A tryptophan on a surface loop was the landmark of this binding site on a bacterial acylphosphatase, a small enzyme that hydrolyses acyl phosphates. Beside it ran a helix bearing both small and charged side chains, and a 115-residue nanobody was modelled against the two.

Target sequence: MADREAHVIVSGRVQGVWFRASTKEAADRVGARGWVRNLPDGRVEALIQGSEEQVRAVIDFMKVGPPGARVEDIQVVWKEPDQVYDSFSITYA

Starting nanobody: EVQLVESGGGLVQAGESLRLSCAASGSIASAFLVGWYRQPPGKQREGVAAILLSDITDYAESVKGRFAISKANAKNTVYLQMNSLRPEDTAVYYCKVSLGGRDYWGQGTQVTVSS

Structure prediction before any mutation:
């Protein structure tokens, strides 16, 4: 069973509400891998790898976000993995 | 109800350090979020650092690498170590605990950083 990968961007009140930490928590809980970061334009971006079920669980979380967030839009692009991540991490760059 | 009392604020020079403490009146071990927020003069309150129930930490970009959040569950206390302080860090700092579906806030402690 091949891993799945999704590239996700969320817009709205998504920075300054601990969105990255909460996304990592959701990803770790289901065993998904990848990363999450804040974009300079105020959006949050993630790359999520795992089984389709694992990736969808993290996407479902990101549709709502943590308390204090207001997700106004979510963009999801499914694609073939071109590298494998061993964990899910917050990046600051 | 949980009461939170911040301490450790004060006036310091740029480059110096402060450690803030937030004493809770009850257990914070099951809090799904403990964190520090700040309100700079004339601005909205903004998040500084947080610890989730899973022990995952996160920081505002402006303080990453300079500030460190920690907690001591046995003491019902949350800490914020603030290093390499800048005038832009001047604000009232608030502790927050999210527990049992409710948010609890402290009264705030003033941090003033002079150049």
């Amino acid at each position: 069973m091949a891993d799945r990968e999704a590239h996700v961007i969320v817009s709205g009140r998504v920075q300054g509400v601990w969105f990255r930490a909460s996304t990592k928590e959701a990803a770790d809980r289901v065993g998904a891998r990848g990363w999450v970061r804040n974009l300079p334009d105020g959006r949050v971006e993630a790359l999520i790898q795992g089984s389709e079920e694992q990736v969808r669980a993290v996407i479902d979380f990101m549709k709502v976000g943590p308390p204090g967030a207001r997700v106004e839009d979510i963009q999801v692009v499914w694609k073939e993995p071109d590298q494998v991540y061993d964990s899910f991490s917050i990046t600051y760059a | 109800e949980v009461q939170l009392v911040e301490s450790g604020g004060g006036l310091v020079q740029a480059g110096e350090s402060l450690r803030l403490s937030c004493a809770a009146s009850g257990s914070i071990a099951s809090a799904f979020l403990v964190g520090w927020y700040r309100q700079p003069p004339g601005k909205q309150r903004e998040g500084v650092a947080a610890i989730l129930l899973s022990d995952i930490t996160d920081y505002a970009e402006s303080v990453k690498g300079r500030f460190a959040i920690s907690k001591a569950n046995a003491k019902n206390t949350v800490y914020l170590q603030m290093n390499s302080l800048r005038p832009e860090d001047t604000a009232v700092y608030y502790c927050k605990v999210s527990l049992g579906g409710r948010d609890y806030w402290g009264q705030g402690t003033q941090v003033t950083v002079s150049s």

All structures and binding effects described here came from computation, and none was measured in an experiment. Residues are numbered sequentially along each chain, without an antibody numbering scheme.

In the starting model, that tryptophan, the target's W18, was surrounded by the nanobody's L33, A50 and D58, and hydrogen-bonded to its Y37. The nanobody's CDR2 loop laid L52, S54 and I56 along the target helix, while its D58 and E61 formed salt bridges with target R20. In CDR1, F32 rested against target P67. Each round made one edit to the parent, meaning the best design up to that point.

## Round 1: A50K

A50K, in CDR2, was predicted to weaken binding sharply. The parent's alanine sat against target W18, whereas the lysine variant could not be placed on the target with confidence. Alanine's lone methyl group lets a large ring come close, so a long, charged side chain probably crowded the tryptophan. The parent was kept.

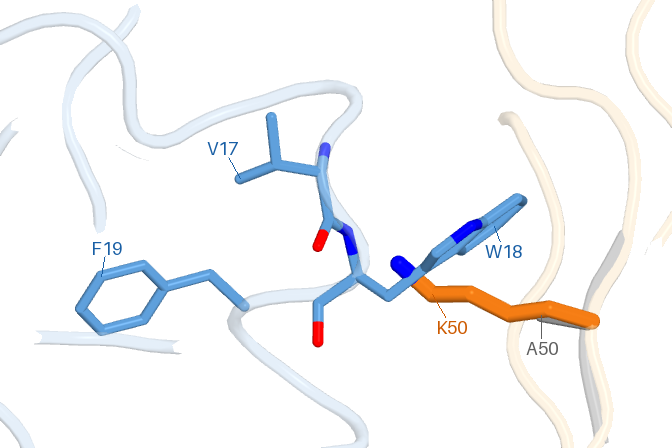
A50K overlaid on the parent's pose, with the old side chain in gray, the new one in orange and target V17, W18 and F19 in blue. These views use one predicted model apiece and draw its polar contacts as dashes; the text follows the consensus of the predictions, so the two can differ.

## Round 2: I56M

With I56M, predicted affinity fell steeply, and the edit was dropped. The isoleucine had nestled among A21, K24 and E25 on the target helix, and methionine gave no reliable complex. Both residues are hydrophobic, which suggests a problem of shape: methionine is longer, more flexible and unbranched.

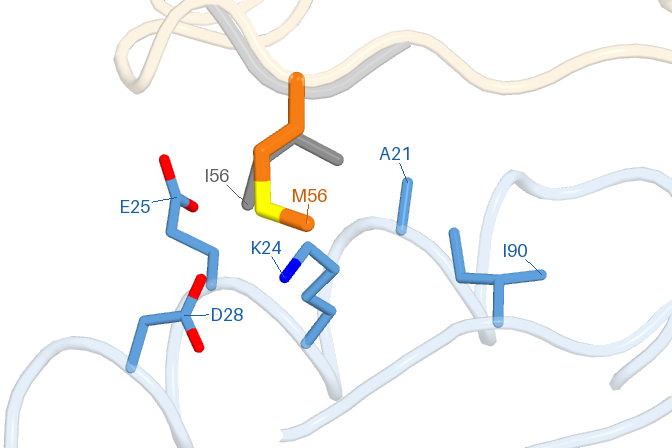
I56M overlaid on the parent's pose, near target A21, K24, E25, D28 and I90.

## Round 3: Y59D

Y59D was predicted to be strongly deleterious. The nanobody's Y59 had hydrogen-bonded to target R20 through its backbone, and with aspartate the binding mode became uncertain. Aspartate offers the same backbone atoms, so that contact alone did not explain the loss. Tyrosine stayed.

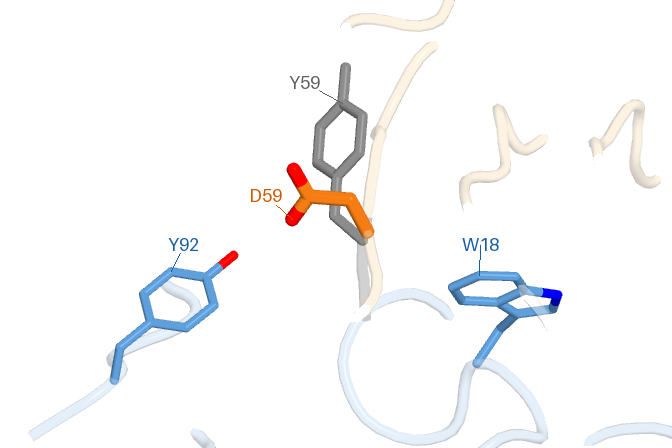
Y59D, shown with target W18 and Y92.

## Round 4: L52Q

L52Q was predicted to diminish binding greatly and was discarded. Leucine had covered A21, S22 and E25 of the target helix, but the glutamine variant found no convincing fit. Small residues such as alanine and serine leave a helix face open to a nonpolar partner. A polar amide there may have had to shed water without gaining hydrogen bonds in return.

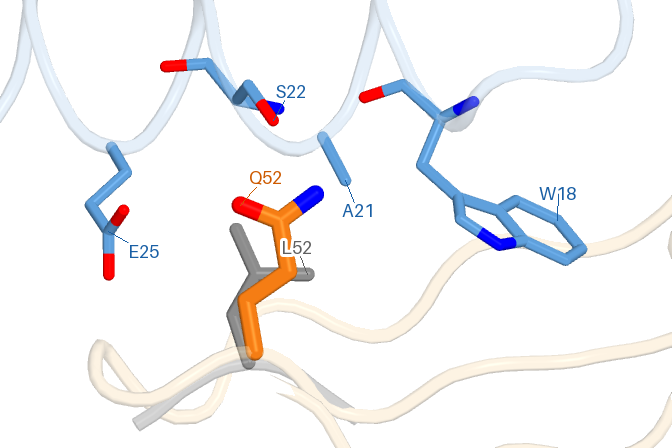
L52Q overlaid on the parent's pose, beside target W18, A21, S22 and E25.

## Round 5: T57W

Predicted affinity fell a long way with T57W, so threonine was retained. It had only grazed target I90, yet the tryptophan variant lacked a dependable bound position. So slight a contact did little to explain the result, though the bulky ring may have disturbed the CDR2 segment carrying I56 and D58.

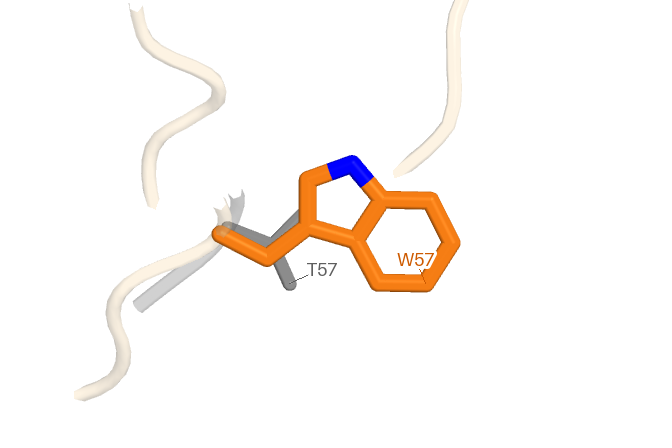
T57W overlaid on the parent's pose, with no target residue close enough to be drawn.

## Round 6: D58G

D58G was predicted to weaken binding severely. The nanobody's aspartate had formed a salt bridge with target R20, hydrogen-bonded to Y92 and lain against W18, A21 and I90. Glycine has no side chain to do any of this, and no trustworthy complex emerged. The aspartate, which was kept, appeared to link the target's helix and neighbouring loops into a single site.

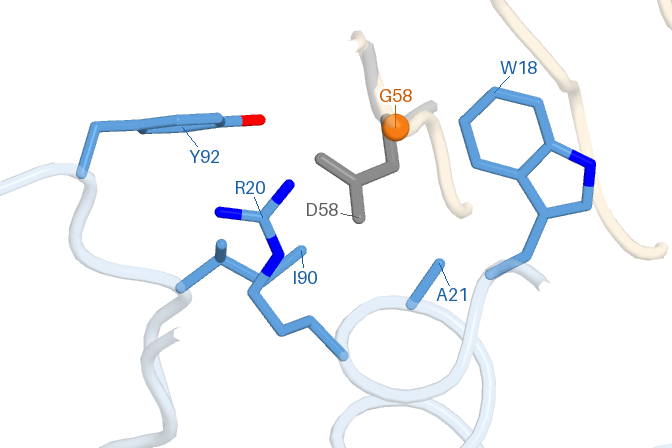
D58G overlaid on the parent's pose, among target W18, R20, A21, I90 and Y92.

## Round 7: I56G

I56G was predicted to be highly deleterious and was set aside. Without the side chain that had met target A21, K24 and E25, the nanobody had no well-defined placement. Lysine and glutamate are charged only at their tips, and their carbon stems can form a nonpolar patch with a nearby alanine. Glycine probably left that patch bare and may also have loosened the loop.

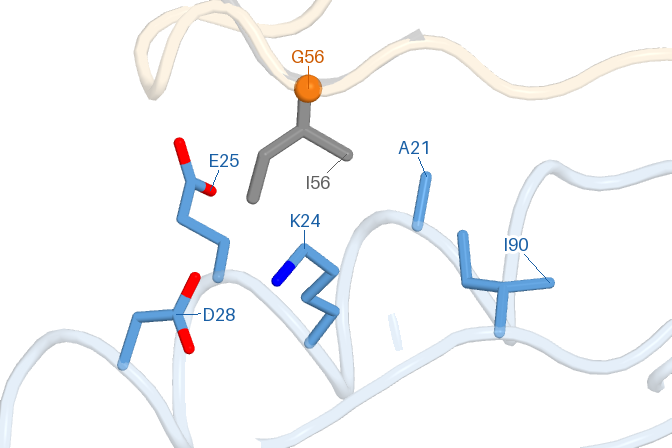
I56G overlaid on the parent's pose, near target A21, K24, E25, D28 and I90.

## Round 8: S54Y

With S54Y, predicted affinity fell far below the parent's. Serine had sat close against target E25, hydrogen-bonding to it through both backbone and side chain, while the variant's docking was uncertain. Tyrosine also has a hydroxyl, but holds it at the far end of a ring, probably too far out to recreate that close grip on the carboxylate. Serine remained.

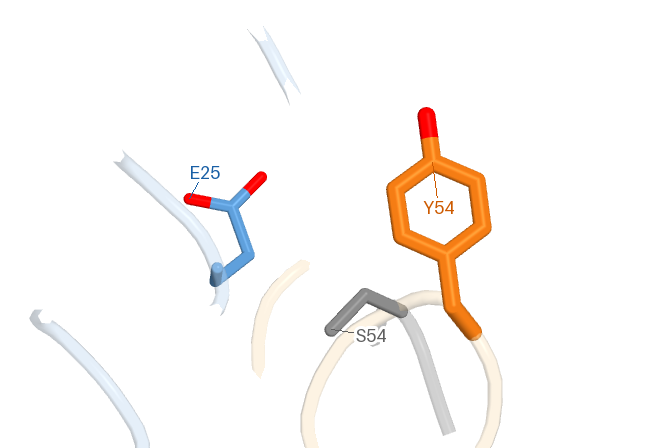
S54Y, shown with target E25.

## Round 9: I56V

I56V was predicted to strengthen binding, and this variant became the parent. Valine touched the same target residues as isoleucine had, A21, K24 and E25, so the gain involved no new partner. It keeps isoleucine's branch next to the backbone but is one carbon smaller. Together with the methionine and glycine results, this suggested that the patch suited a compact, branched, nonpolar side chain.

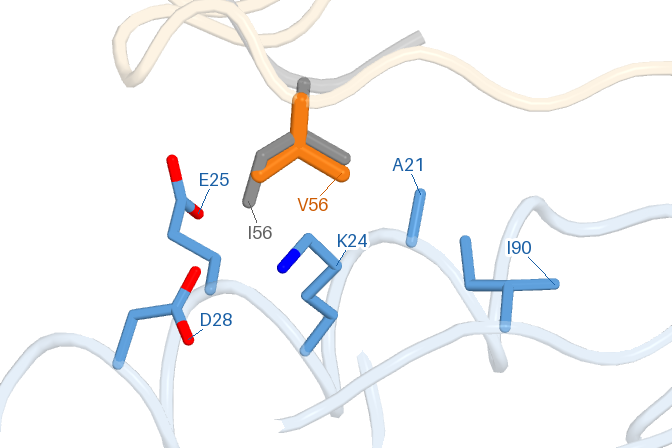
I56V, shown with target A21, K24, E25, D28 and I90.

## Round 10: D58E

D58E was predicted to diminish binding sharply and was not carried forward. Aspartate's network, including its bonds to target R20 and Y92, gave way to a complex that could not be modelled reliably. Glutamate has the same charge and just one more methylene, so negative charge alone was not enough. The carboxylate apparently had to sit at a particular distance from the backbone.

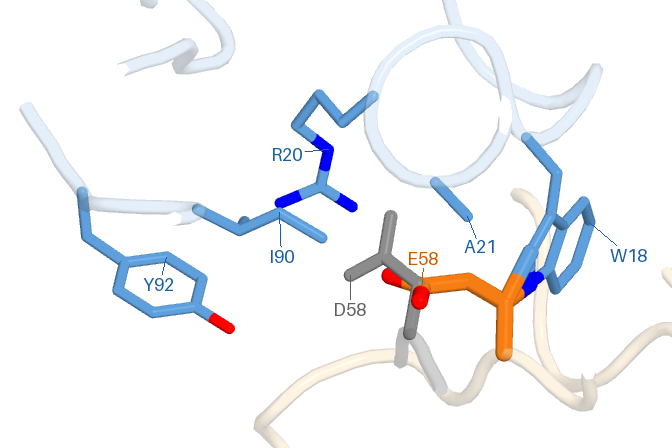
D58E among target W18, R20, A21, I90 and Y92.

## Round 11: D58M

Predicted affinity fell heavily with D58M, leaving the parent unchanged. Methionine might in principle suit aspartate's nonpolar neighbours, target W18, A21 and I90, but it cannot form the salt bridge to R20, and the variant had no credible binding mode. With glycine and glutamate also disfavored, the position seemed to need both a short side chain and a negative charge.

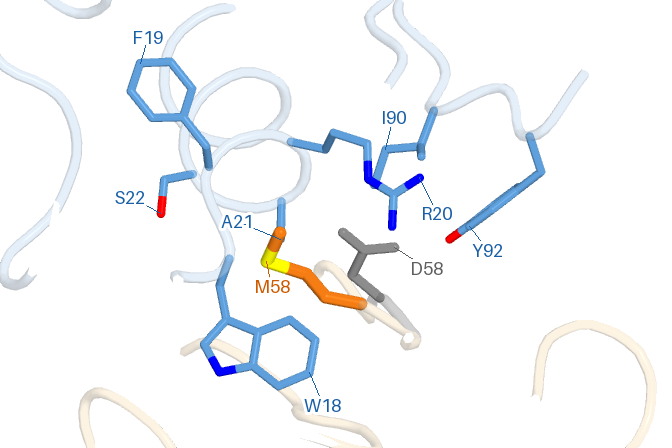
D58M overlaid on the parent's pose, with target residues including W18, R20, A21, I90 and Y92.

## Round 12: L53R

L53R was predicted to be beneficial, and it joined I56V in the parent. Both leucine and arginine only brushed target E25, and elsewhere the nanobody's D58 lost its contact with target A21. These contacts did not account for the gain. Arginine may have offered a longer-range attraction to the acidic E25, or been more comfortable in water than leucine, but no salt bridge appeared at this position.

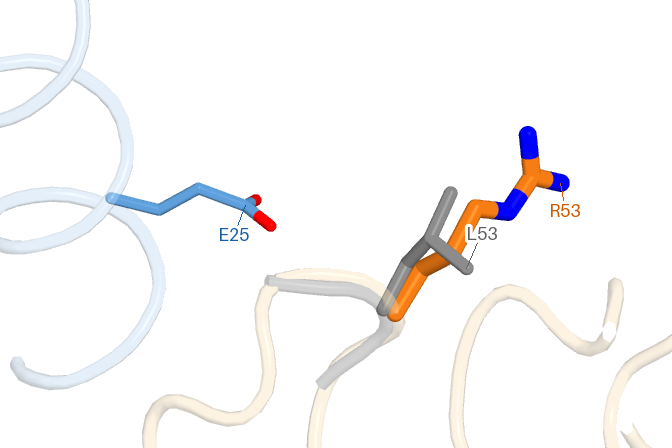
L53R, shown with target E25.

## Round 13: L52Q

L52Q, now tried alongside V56 and R53, was again predicted to be strongly deleterious. Leucine had still lain across target A21, S22 and E25, and glutamine once more left the complex unresolved. The nearby improvements had apparently not made this nonpolar contact dispensable, and leucine was kept.

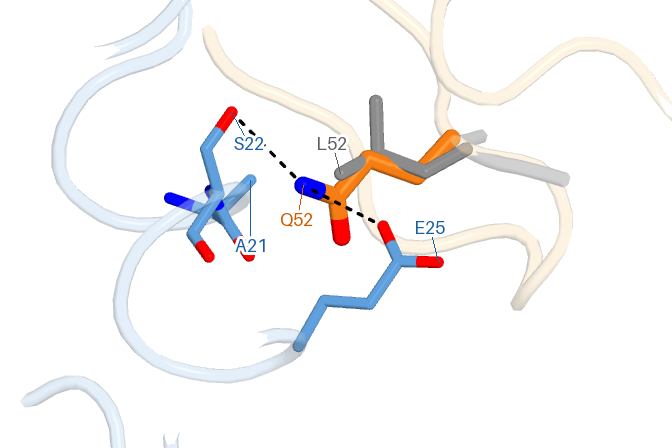
L52Q beside target A21, S22 and E25.

## Round 14: F32R

F32R, in CDR1, was predicted to boost binding and was carried forward. Although the phenylalanine had met target P67 in the starting model, it made no consistent target contact in the current parent. Arginine did settle against P67. Its long, flexible side chain may have reached the proline ring more easily while leaving the charged tip in water.

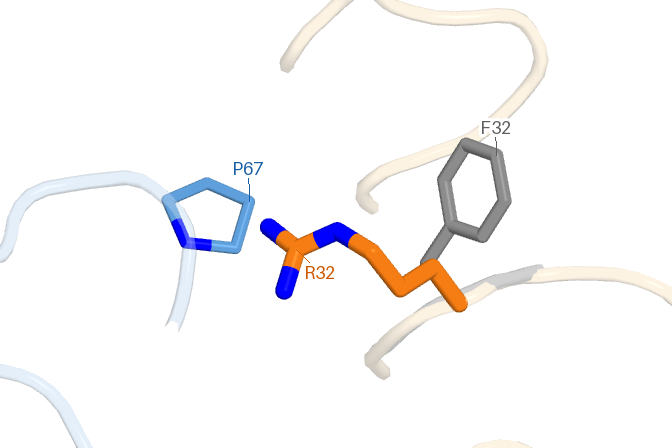
F32R, shown with target P67.

## Round 15: Y59D

Y59D, repeated on the parent carrying R32, R53 and V56, was predicted to weaken binding, though less drastically than in round 3. This time the complex stayed well defined, and aspartate preserved the backbone hydrogen bond to target R20. The loss therefore seemed to lie outside that bond, perhaps in support that the tyrosine ring gave to the nanobody's own structure. The edit was dropped.

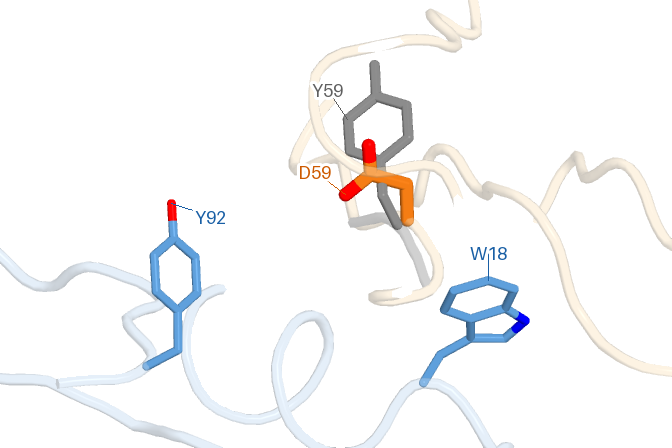
Y59D, shown with target W18 and Y92.

## Round 16: L52S

With L52S, predicted affinity fell sharply, and the parent stood. Leucine's contact with target A21, S22 and E25 gave way to an uncertain placement of the whole nanobody. Serine is both short and polar, so it probably could not cover the same stretch of helix.

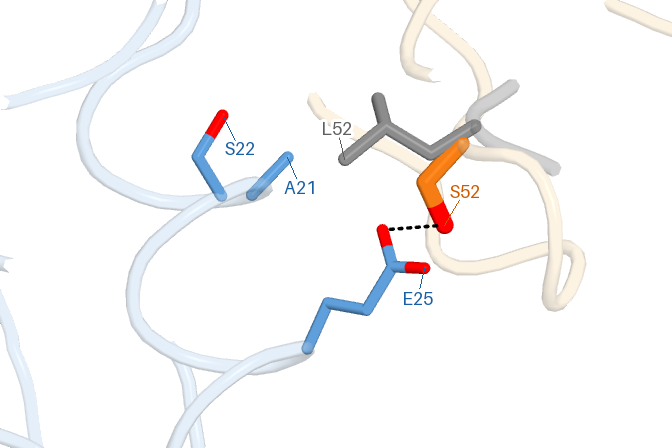
L52S beside target A21, S22 and E25.

## Round 17: L52K

L52K was predicted to diminish binding severely and was rejected. A lysine could conceivably have paired with target E25, which leucine touched along with A21 and S22, but no dependable complex resulted. Glutamine, serine and lysine differ in size and charge, yet all are more polar than leucine and lack its branched hydrocarbon end. That shared loss was the simplest explanation, although no other nonpolar residue was tried here.

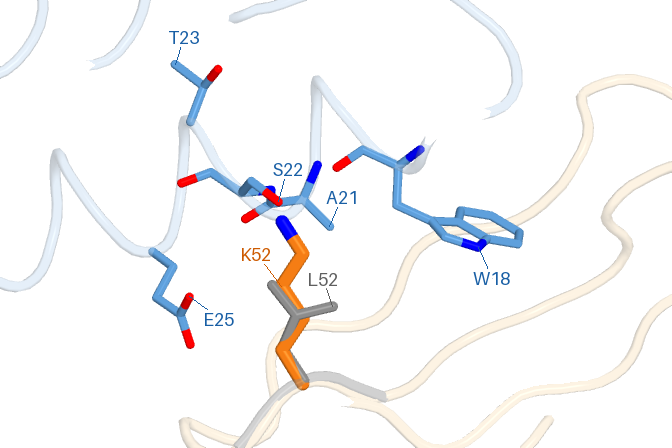
L52K overlaid on the parent's pose, near target W18, A21, S22, T23 and E25.

## The resulting design

The best design carried F32R, L53R and I56V, and its predicted binding was far stronger than that of the starting nanobody.

Final sequence: EVQLVESGGGLVQAGESLRLSCAASGSIASARLVGWYRQPPGKQREGVAAILRSDVTDYAESVKGRFAISKANAKNTVYLQMNSLRPEDTAVYYCKVSLGGRDYWGQGTQVTVSS

Its interface was modelled with confidence and covered essentially the original site. The nanobody's D58 no longer touched target A21, and its E61 now leaned against target Y92 as well as pairing with R20.

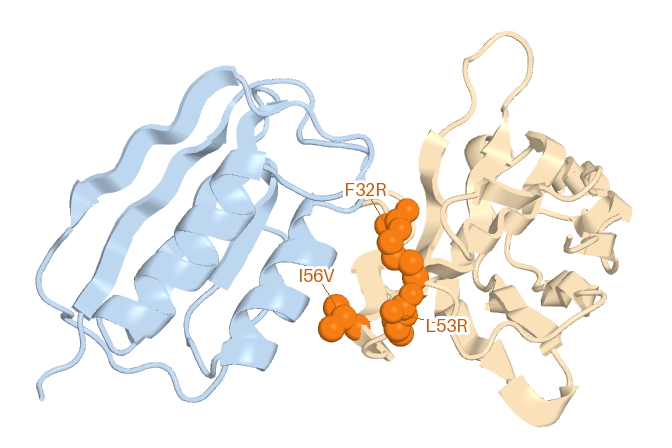
The whole final complex, with the target in pale blue, the nanobody in pale orange and the side chains changed by F32R, L53R and I56V as orange spheres.

## What this target wants from a binder

The predictions favored a closely fitted CDR2. Along the target helix at A21, S22, K24 and E25, that meant a nonpolar leucine at binder position 52, a small hydrogen-bonding serine at 54 and a compact branched residue at 56, with valine ahead of isoleucine. At binder position 58, they favored aspartate, whose short acidic side chain engaged target R20 and Y92 and could not be replaced even by glutamate.

Around target W18, the models preferred alanine to lysine at binder position 50. The binder's L33 and Y37 completed that pocket, and its E61 and K64 met the target near Y92, but none of these four was varied. At the margins, arginine was favored over the original hydrophobic residues at binder positions 32 and 53, near target P67 and E25 respectively.

On the binder, the predictions argued against polar or charged residues at 52, added bulk at 50, 54 or 57, a long flexible side chain or glycine at 56 or 58, and aspartate in place of Y59. Overall, they favored keeping the central side chains compact and placing long, positively charged ones at the rim.